The target was a globin from Pseudomonadota, with the sequence: MQNPHFEMLGGEEPIKNLVERFYFYMTTLPEAAGIRSMHEADLTHTKQVLVKFLVEWLGGPKVYSSERGHPRLRQKHLPFSIGEAERDAWMLCMKRAMDDVVPNDKLKQQMEQAFFKTADFIRNDR

The starting nanobody, numbered sequentially along its chain, was: QWQLVESGGGLVQAGGSLRLSCTASGFTVSSNIMGWYRQTAGNEREWVAAIYTNGRTNYADSVKGRFTISRDNAKNTVYLQMNSLKPEDTAVYYCAALRFGFNGAVDEIDYWGQGTPVTVSS

This is the structural model for those sequences.
């Protein structure tokens, strides 16, 4: 199955820019302080992994799944307390990053909907 | 380069207490999300507790109120204080550096210790 968003966005470089802007907002916005604290101080590795994930998720080369064959995703998020505030903060950072990087409004809306489904799925409210 | 060494396990009676230690080398515990996992034979590793870079903590429901994760940044060491131990807590306990990932796809935990066994007898 081909997802054309990788080509529409212009390849890997816009995705690298998106990830840089995303973590810039996570580091600077007060609303994101909680989710920022769930990340290591040096974000270099985290950024590299997210780039690989988004390249593949948007229909590019399979640079993420070639390195992974892993257990259930909800179990991997159990250490992190993820509720509505954390979901919304994550989405705020991503929406602002997309405003900076993604010029096509229809593509941006499609990406926003997909990001929200994922961010809402990982919630583990008590 | 990175190493995690767990210690402090052993045999203890139900209702007893143990403190596990995890000393890191090659990286700083305060700059990372640190956690404890445990594993019984034939099962996947189970998350127990985590401590975030800002000192906030989180616990699995099965241990909440009984276990406390903490760290000593000067010793580059993470602790798990285990109180009111039950036979169900019998497992090999592992220290780990954790990473939060997008889409529920947390990065593989790349940095595990070798484990410290805990046996809780009734």

Nothing here was measured experimentally; all structures and binding effects are computational predictions.

Against the starting design, Ser31→Tyr/Leu98→Tyr was predicted to bind far more weakly. Ser31 in CDR1 had shared a backbone hydrogen bond with target Ala41, and Leu98 in CDR3 had rested against target Pro79. The variant could not be placed reliably, so no new contacts explained the loss, and both changes were dropped.

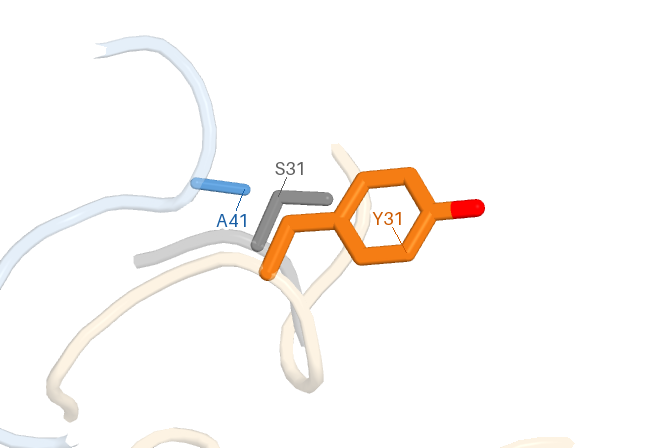
Ser31→Tyr beside target Ala41, with the old side chain gray, the new one orange and the target blue. Only one of the repeated predictions is pictured each time, with dashes for its possible hydrogen bonds; the description keeps to bonds found in a majority of the models.

Introducing Ile33→Ser/Val106→Pro gave a large improvement in predicted binding. In CDR1, Ile33 had leaned on target Met38, His39 and Phe80; serine kept the Phe80 contact and hydrogen-bonded to the Met38 backbone, suggesting that a small polar group suited this spot. In CDR3, proline gave up valine's contact with target Lys76. The pose shifted, bringing binder Ala50 against target Pro79 and binder Leu98 against target Phe80. Neither change could be credited alone, and the pair went forward as the working design.

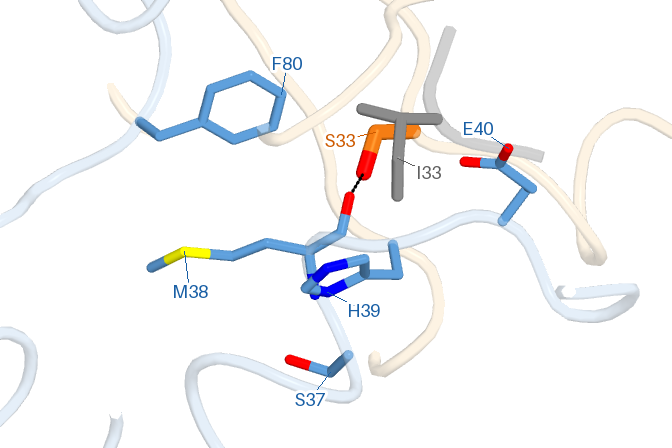
Ile33→Ser among target Met38, His39 and Phe80.

The Arg99→Lys/Phe100→Leu changes in CDR3 reduced predicted affinity relative to the working design. Lysine retained the charge but lost arginine's salt bridge to target Glu40, its backbone bonding to target Lys76 instead. Leucine kept most of phenylalanine's neighbours but no longer reached target Ile82. Either loss may have mattered, and the variant was set aside.

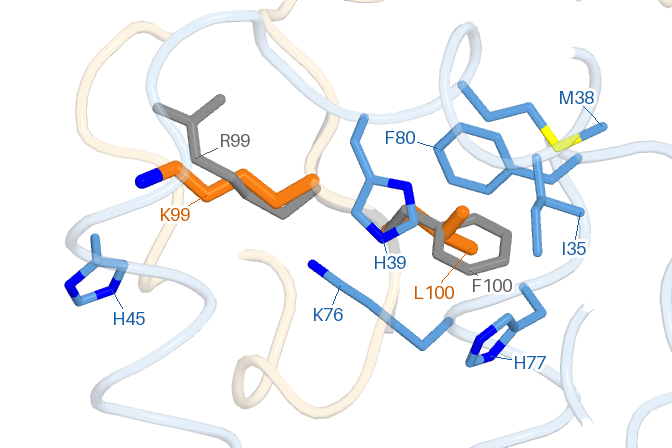
Arg99→Lys/Phe100→Leu with target Met38, His39, Lys76, His77 and Phe80.

For the Tyr52→Ser/Gly101→Tyr variant, modelled binding deteriorated sharply. Tyr52 in CDR2 had laid its ring against target Met38 and Phe80 and hydrogen-bonded to the backbone of Pro79 and Ser81, while the Gly101 backbone in CDR3 had bonded to target His77. No dependable complex emerged, so a missing ring or new crowding remained only possible explanations. The working design stood.

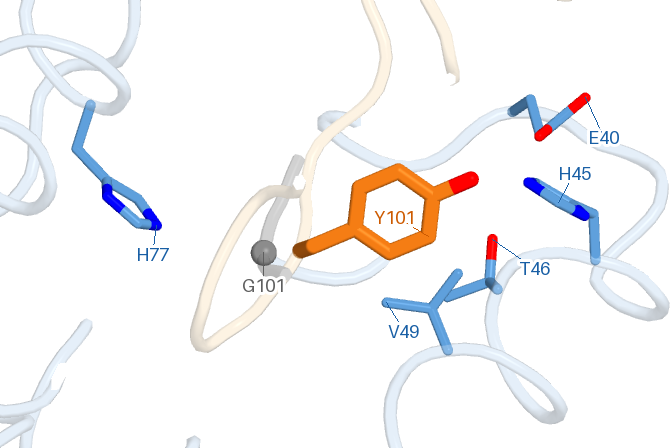
Gly101→Tyr near target His45, Thr46, Val49 and His77.

For predicted binding, Asn32→His/Arg99→Asn/Asn103→Leu was beneficial. Asn103 in CDR3 had hydrogen-bonded to target Glu40, His45 and Thr46; in a shifted pose, leucine sat among target Phe53, Trp57, Phe115 and Thr118, a largely aromatic environment that plausibly suited a nonpolar side chain. Asn99 gave up the salt bridge to target Glu40, but His32 in CDR1 now lay against that glutamate, which Asn32 had only grazed. Binder Phe100 also reached target Ile35 and Trp90 and gained a backbone hydrogen bond to Thr46. The three changes shared the credit and entered the working design together.

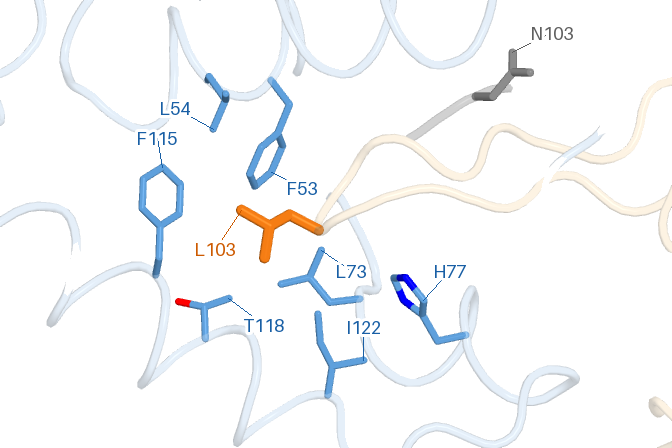
Asn103→Leu among target Phe53, Phe115 and Thr118, with the old binder superimposed on the new pose.

Compared with this new working design, Ser31→Leu/His32→Tyr/Phe100→Leu was computed to bind far more weakly. The CDR1 changes preserved their contacts, and Leu31 added packing against target Ala41. Leu100, however, only brushed the site that phenylalanine had filled, and neighbouring binder Phe102 left target Phe22, Leu50 and Met94. The CDR3 disturbance seemed the likelier cause, and none of the changes was kept.

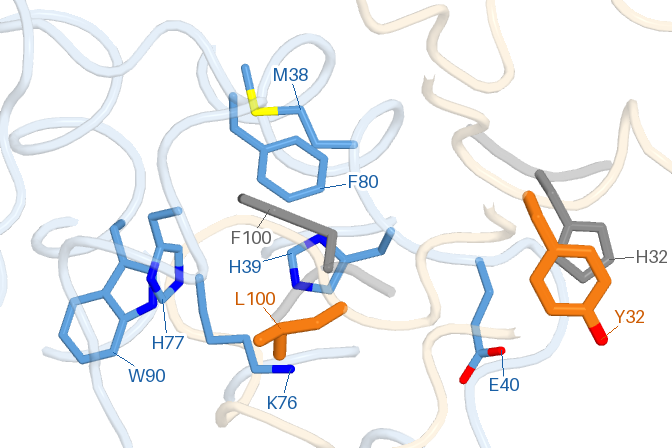
His32→Tyr/Phe100→Leu with target Met38, Glu40, His77, Phe80 and Trp90.

Introducing Gly104→Ile/Ala105→Phe/Pro106→Trp brought a steep decline in predicted binding. Ile104 met target Val49 and Leu50, while Phe105 took over glycine's backbone bond to target Tyr64. Trp106 touched target Lys76 but not His77, both of which proline had by then been contacting. Binder Phe100 lost target Ile35, Thr46 and Trp90, suggesting that the added bulk had displaced the loop. The smaller residues stayed.

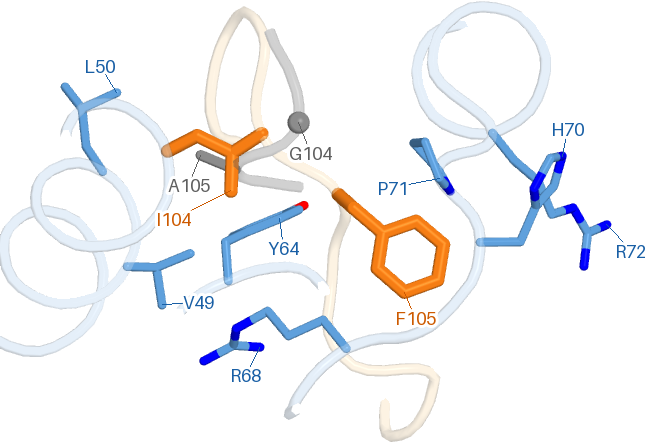
Gly104→Ile/Ala105→Phe near target Val49, Leu50, Tyr64 and Arg68, with the old binder superimposed on the new pose.

The His32→Asn/Leu103→Asn/Pro106→Val changes greatly reduced expected affinity. Each restored a starting residue, and the pose moved. Asn103 left the aromatic cluster for target His45 and Val49, Asn32 scarcely reached target Glu40, and Val106 found no lasting partner. This fitted a preference for a nonpolar residue at 103 without isolating it, and the reversions were discarded.

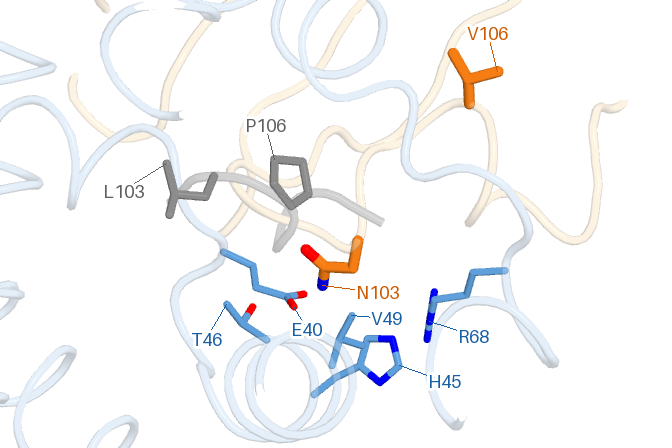
Leu103→Asn/Pro106→Val near target His45, Val49 and Arg68, with the old binder superimposed on the new pose.

For the Ser31→Leu/Ser33→Ala/Phe100→Leu variant, predicted binding deteriorated greatly. Leu31 again lay against target Ala41, while Ala33, lacking a hydroxyl, lost the hydrogen bond to target Met38. Leu100 held target Met38, His39 and Phe80 but not Ile35, His77, Ile82 or Trp90. Every variant carrying Leu100 had fared worse, suggesting that leucine could not replace the broad ring, though it was never tested alone. The working design was retained.

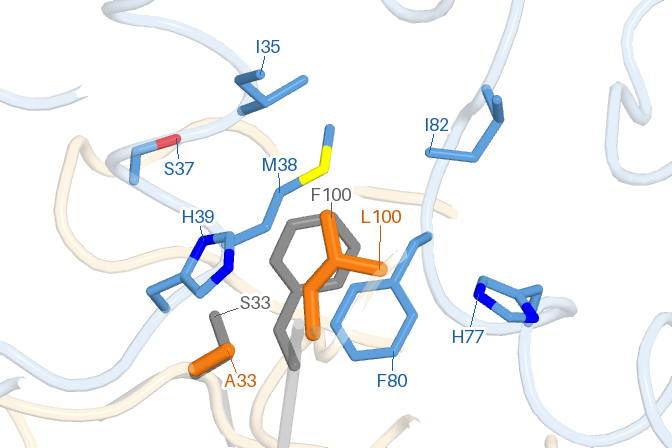
Ser33→Ala/Phe100→Leu with target Ile35, Met38, His39, Phe80 and Ile82.

For modelled binding, Leu98→Met/Leu103→Ile/Asp107→Leu was strongly detrimental. Met98 kept target Phe80 and added Pro79, but as the pose shifted, Ile103 moved to target Trp90, Ala119 and Ile122. Leu107, also in CDR3, touched target Pro79 but could supply neither aspartate's salt bridge to target Arg68 nor its hydrogen bond to His45. The new nonpolar contacts apparently did not compensate, and the variant was dropped.

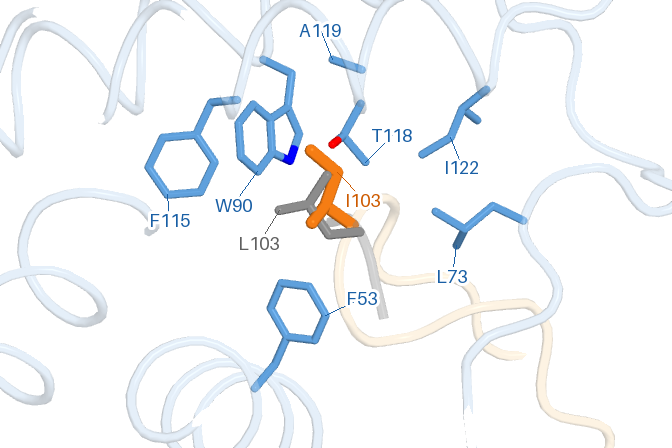
Leu103→Ile among target Phe53, Trp90, Ala119 and Ile122.

Against the working design, Tyr52→Phe/Leu98→Asn was predicted to bind far more weakly. The changes removed a hydroxyl from the residue that had bonded to the backbone of target Pro79 and Ser81, and put a polar amide where leucine had met target Phe80. Both could have loosened the hold on that loop, but there was no trustworthy pose to confirm it. Neither was kept.

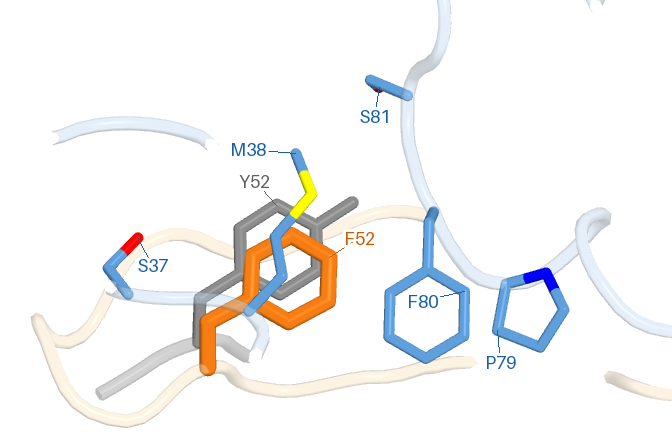
Tyr52→Phe beside target Met38, Pro79, Phe80 and Ser81.

Introducing Tyr52→Phe/Phe102→Leu produced a large decline in computed binding. Phe52 still lay against target Met38 and Phe80, but tyrosine's hydrogen bonds were gone. Phe102 had nestled among target Phe22, Leu50, Trp90, Met94 and Phe115; of these, leucine retained only Trp90, turning toward Ala119 and Ile122. Both the hydroxyl and the Phe102 ring may have mattered, and both remained in the working design.

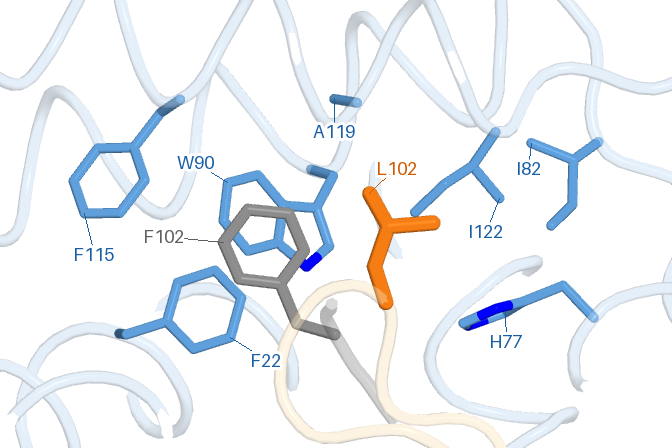
Phe102→Leu among target Phe22, Trp90, Phe115, Ala119 and Ile122.

The Phe100→Tyr/Leu103→Ile changes sharply reduced predicted affinity. Tyr100 kept only target His77 and Phe80, perhaps because its hydroxyl fitted poorly in the mostly nonpolar pocket. Ile103 gained target Trp90, Ala119 and Ile122 but lost Trp57, and binder Phe102 slipped from target Phe22, Leu50 and Met94. Even these conservative changes rearranged the loop's contacts, and they were left behind.

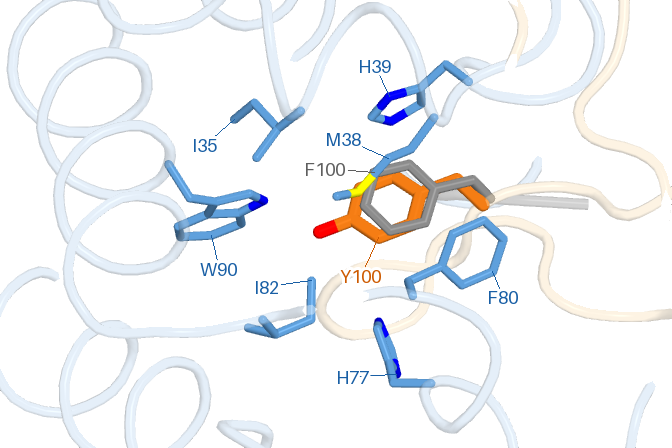
Phe100→Tyr with target Ile35, His77, Phe80 and Trp90.

For the Arg56→Lys/Leu103→Val variant, expected binding deteriorated severely. Arg56 in CDR2 had only skimmed the target, and lysine made no persistent contact. Val103 kept target Phe53 and Thr118 but exchanged Trp57 and Phe115 for Trp90, while binder Phe100 lost target Ile35, Thr46 and Trp90. Together with the isoleucine variants, this suggested that β-branching suited position 103 poorly. The working design was unchanged.

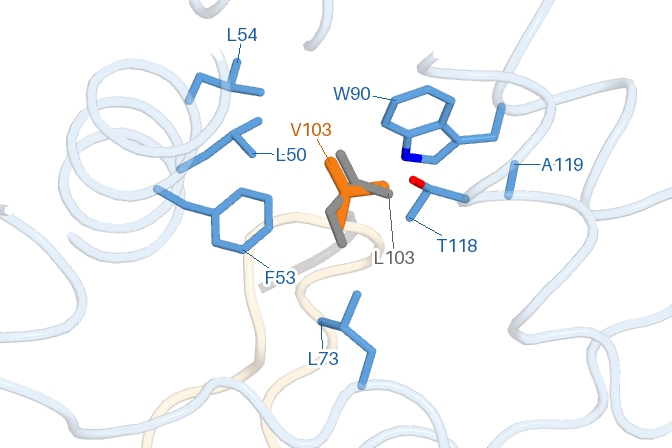
Leu103→Val among target Phe53, Trp90 and Thr118.

For predicted binding, Asn54→Ile/Phe100→Tyr/Pro106→Tyr was highly detrimental. Ile54 in CDR2 still touched target Ser37 but lost asparagine's hydrogen bond to it. Tyr100 again held only target His77 and Phe80, and Tyr106 traded target His77 for Arg68. Binder Gly101 also lost its bond to target His77, so the damage was probably shared, and this variant too was dropped.

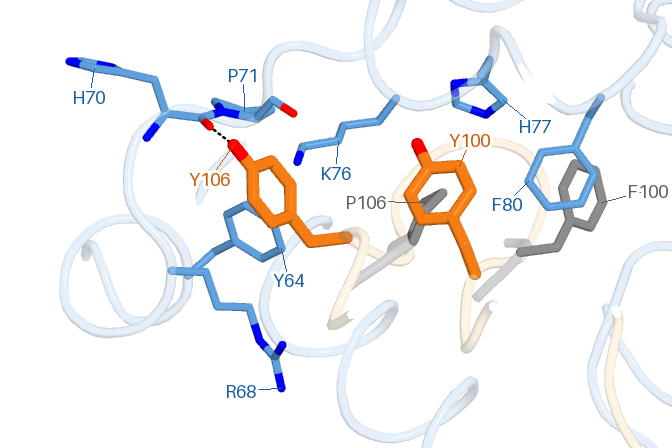
Phe100→Tyr/Pro106→Tyr with target Arg68, Lys76, His77 and Phe80.

The best design overall, predicted to bind far better than the start and with a confidently modelled interface, carried Asn32→His/Ile33→Ser/Arg99→Asn/Asn103→Leu/Val106→Pro: QWQLVESGGGLVQAGGSLRLSCTASGFTVSSHSMGWYRQTAGNEREWVAAIYTNGRTNYADSVKGRFTISRDNAKNTVYLQMNSLKPEDTAVYYCAALNFGFLGAPDEIDYWGQGTPVTVSS

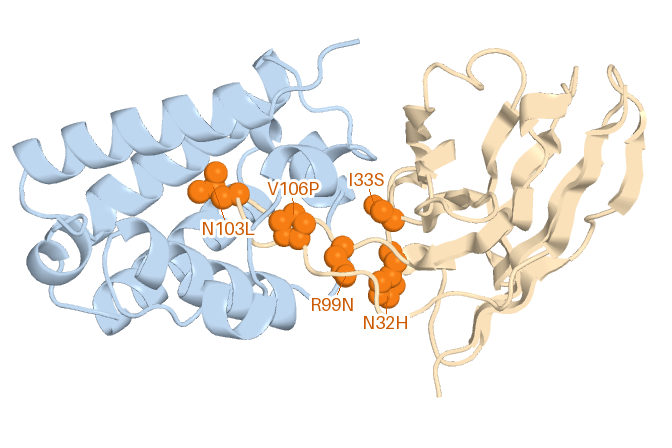
The final complex, with the target pale blue, the binder pale orange and side chains differing from the start as orange spheres.

The predictions favored a binder whose CDR3 filled the globin's hydrophobic surfaces with particular shapes: Phe100 among target Ile35, Met38, Phe80 and Trp90; Phe102 against target Phe22, Leu50 and Met94; and Leu103 against target Phe53, Trp57 and Phe115. Compact residues accompanied them, with Gly101 and Gly104 making backbone hydrogen bonds, followed by Ala105 and Pro106.

Around that core, they favored polar side chains with definite partners: Ser33 for the target's Met38 backbone, Tyr52 for its Pro79 and Ser81 backbone, Asn54 for its Ser37 and Asp107 for its Arg68. Binder His32 and Leu98 added packing against target Glu40 and Phe80. With the caveat that no change was tested alone, the predictions argued against leucine or tyrosine at 100, a smaller residue at 102, polar or β-branched residues at 103, bulk at 101 or 104–106, and stripping away the surrounding hydrogen-bonding groups.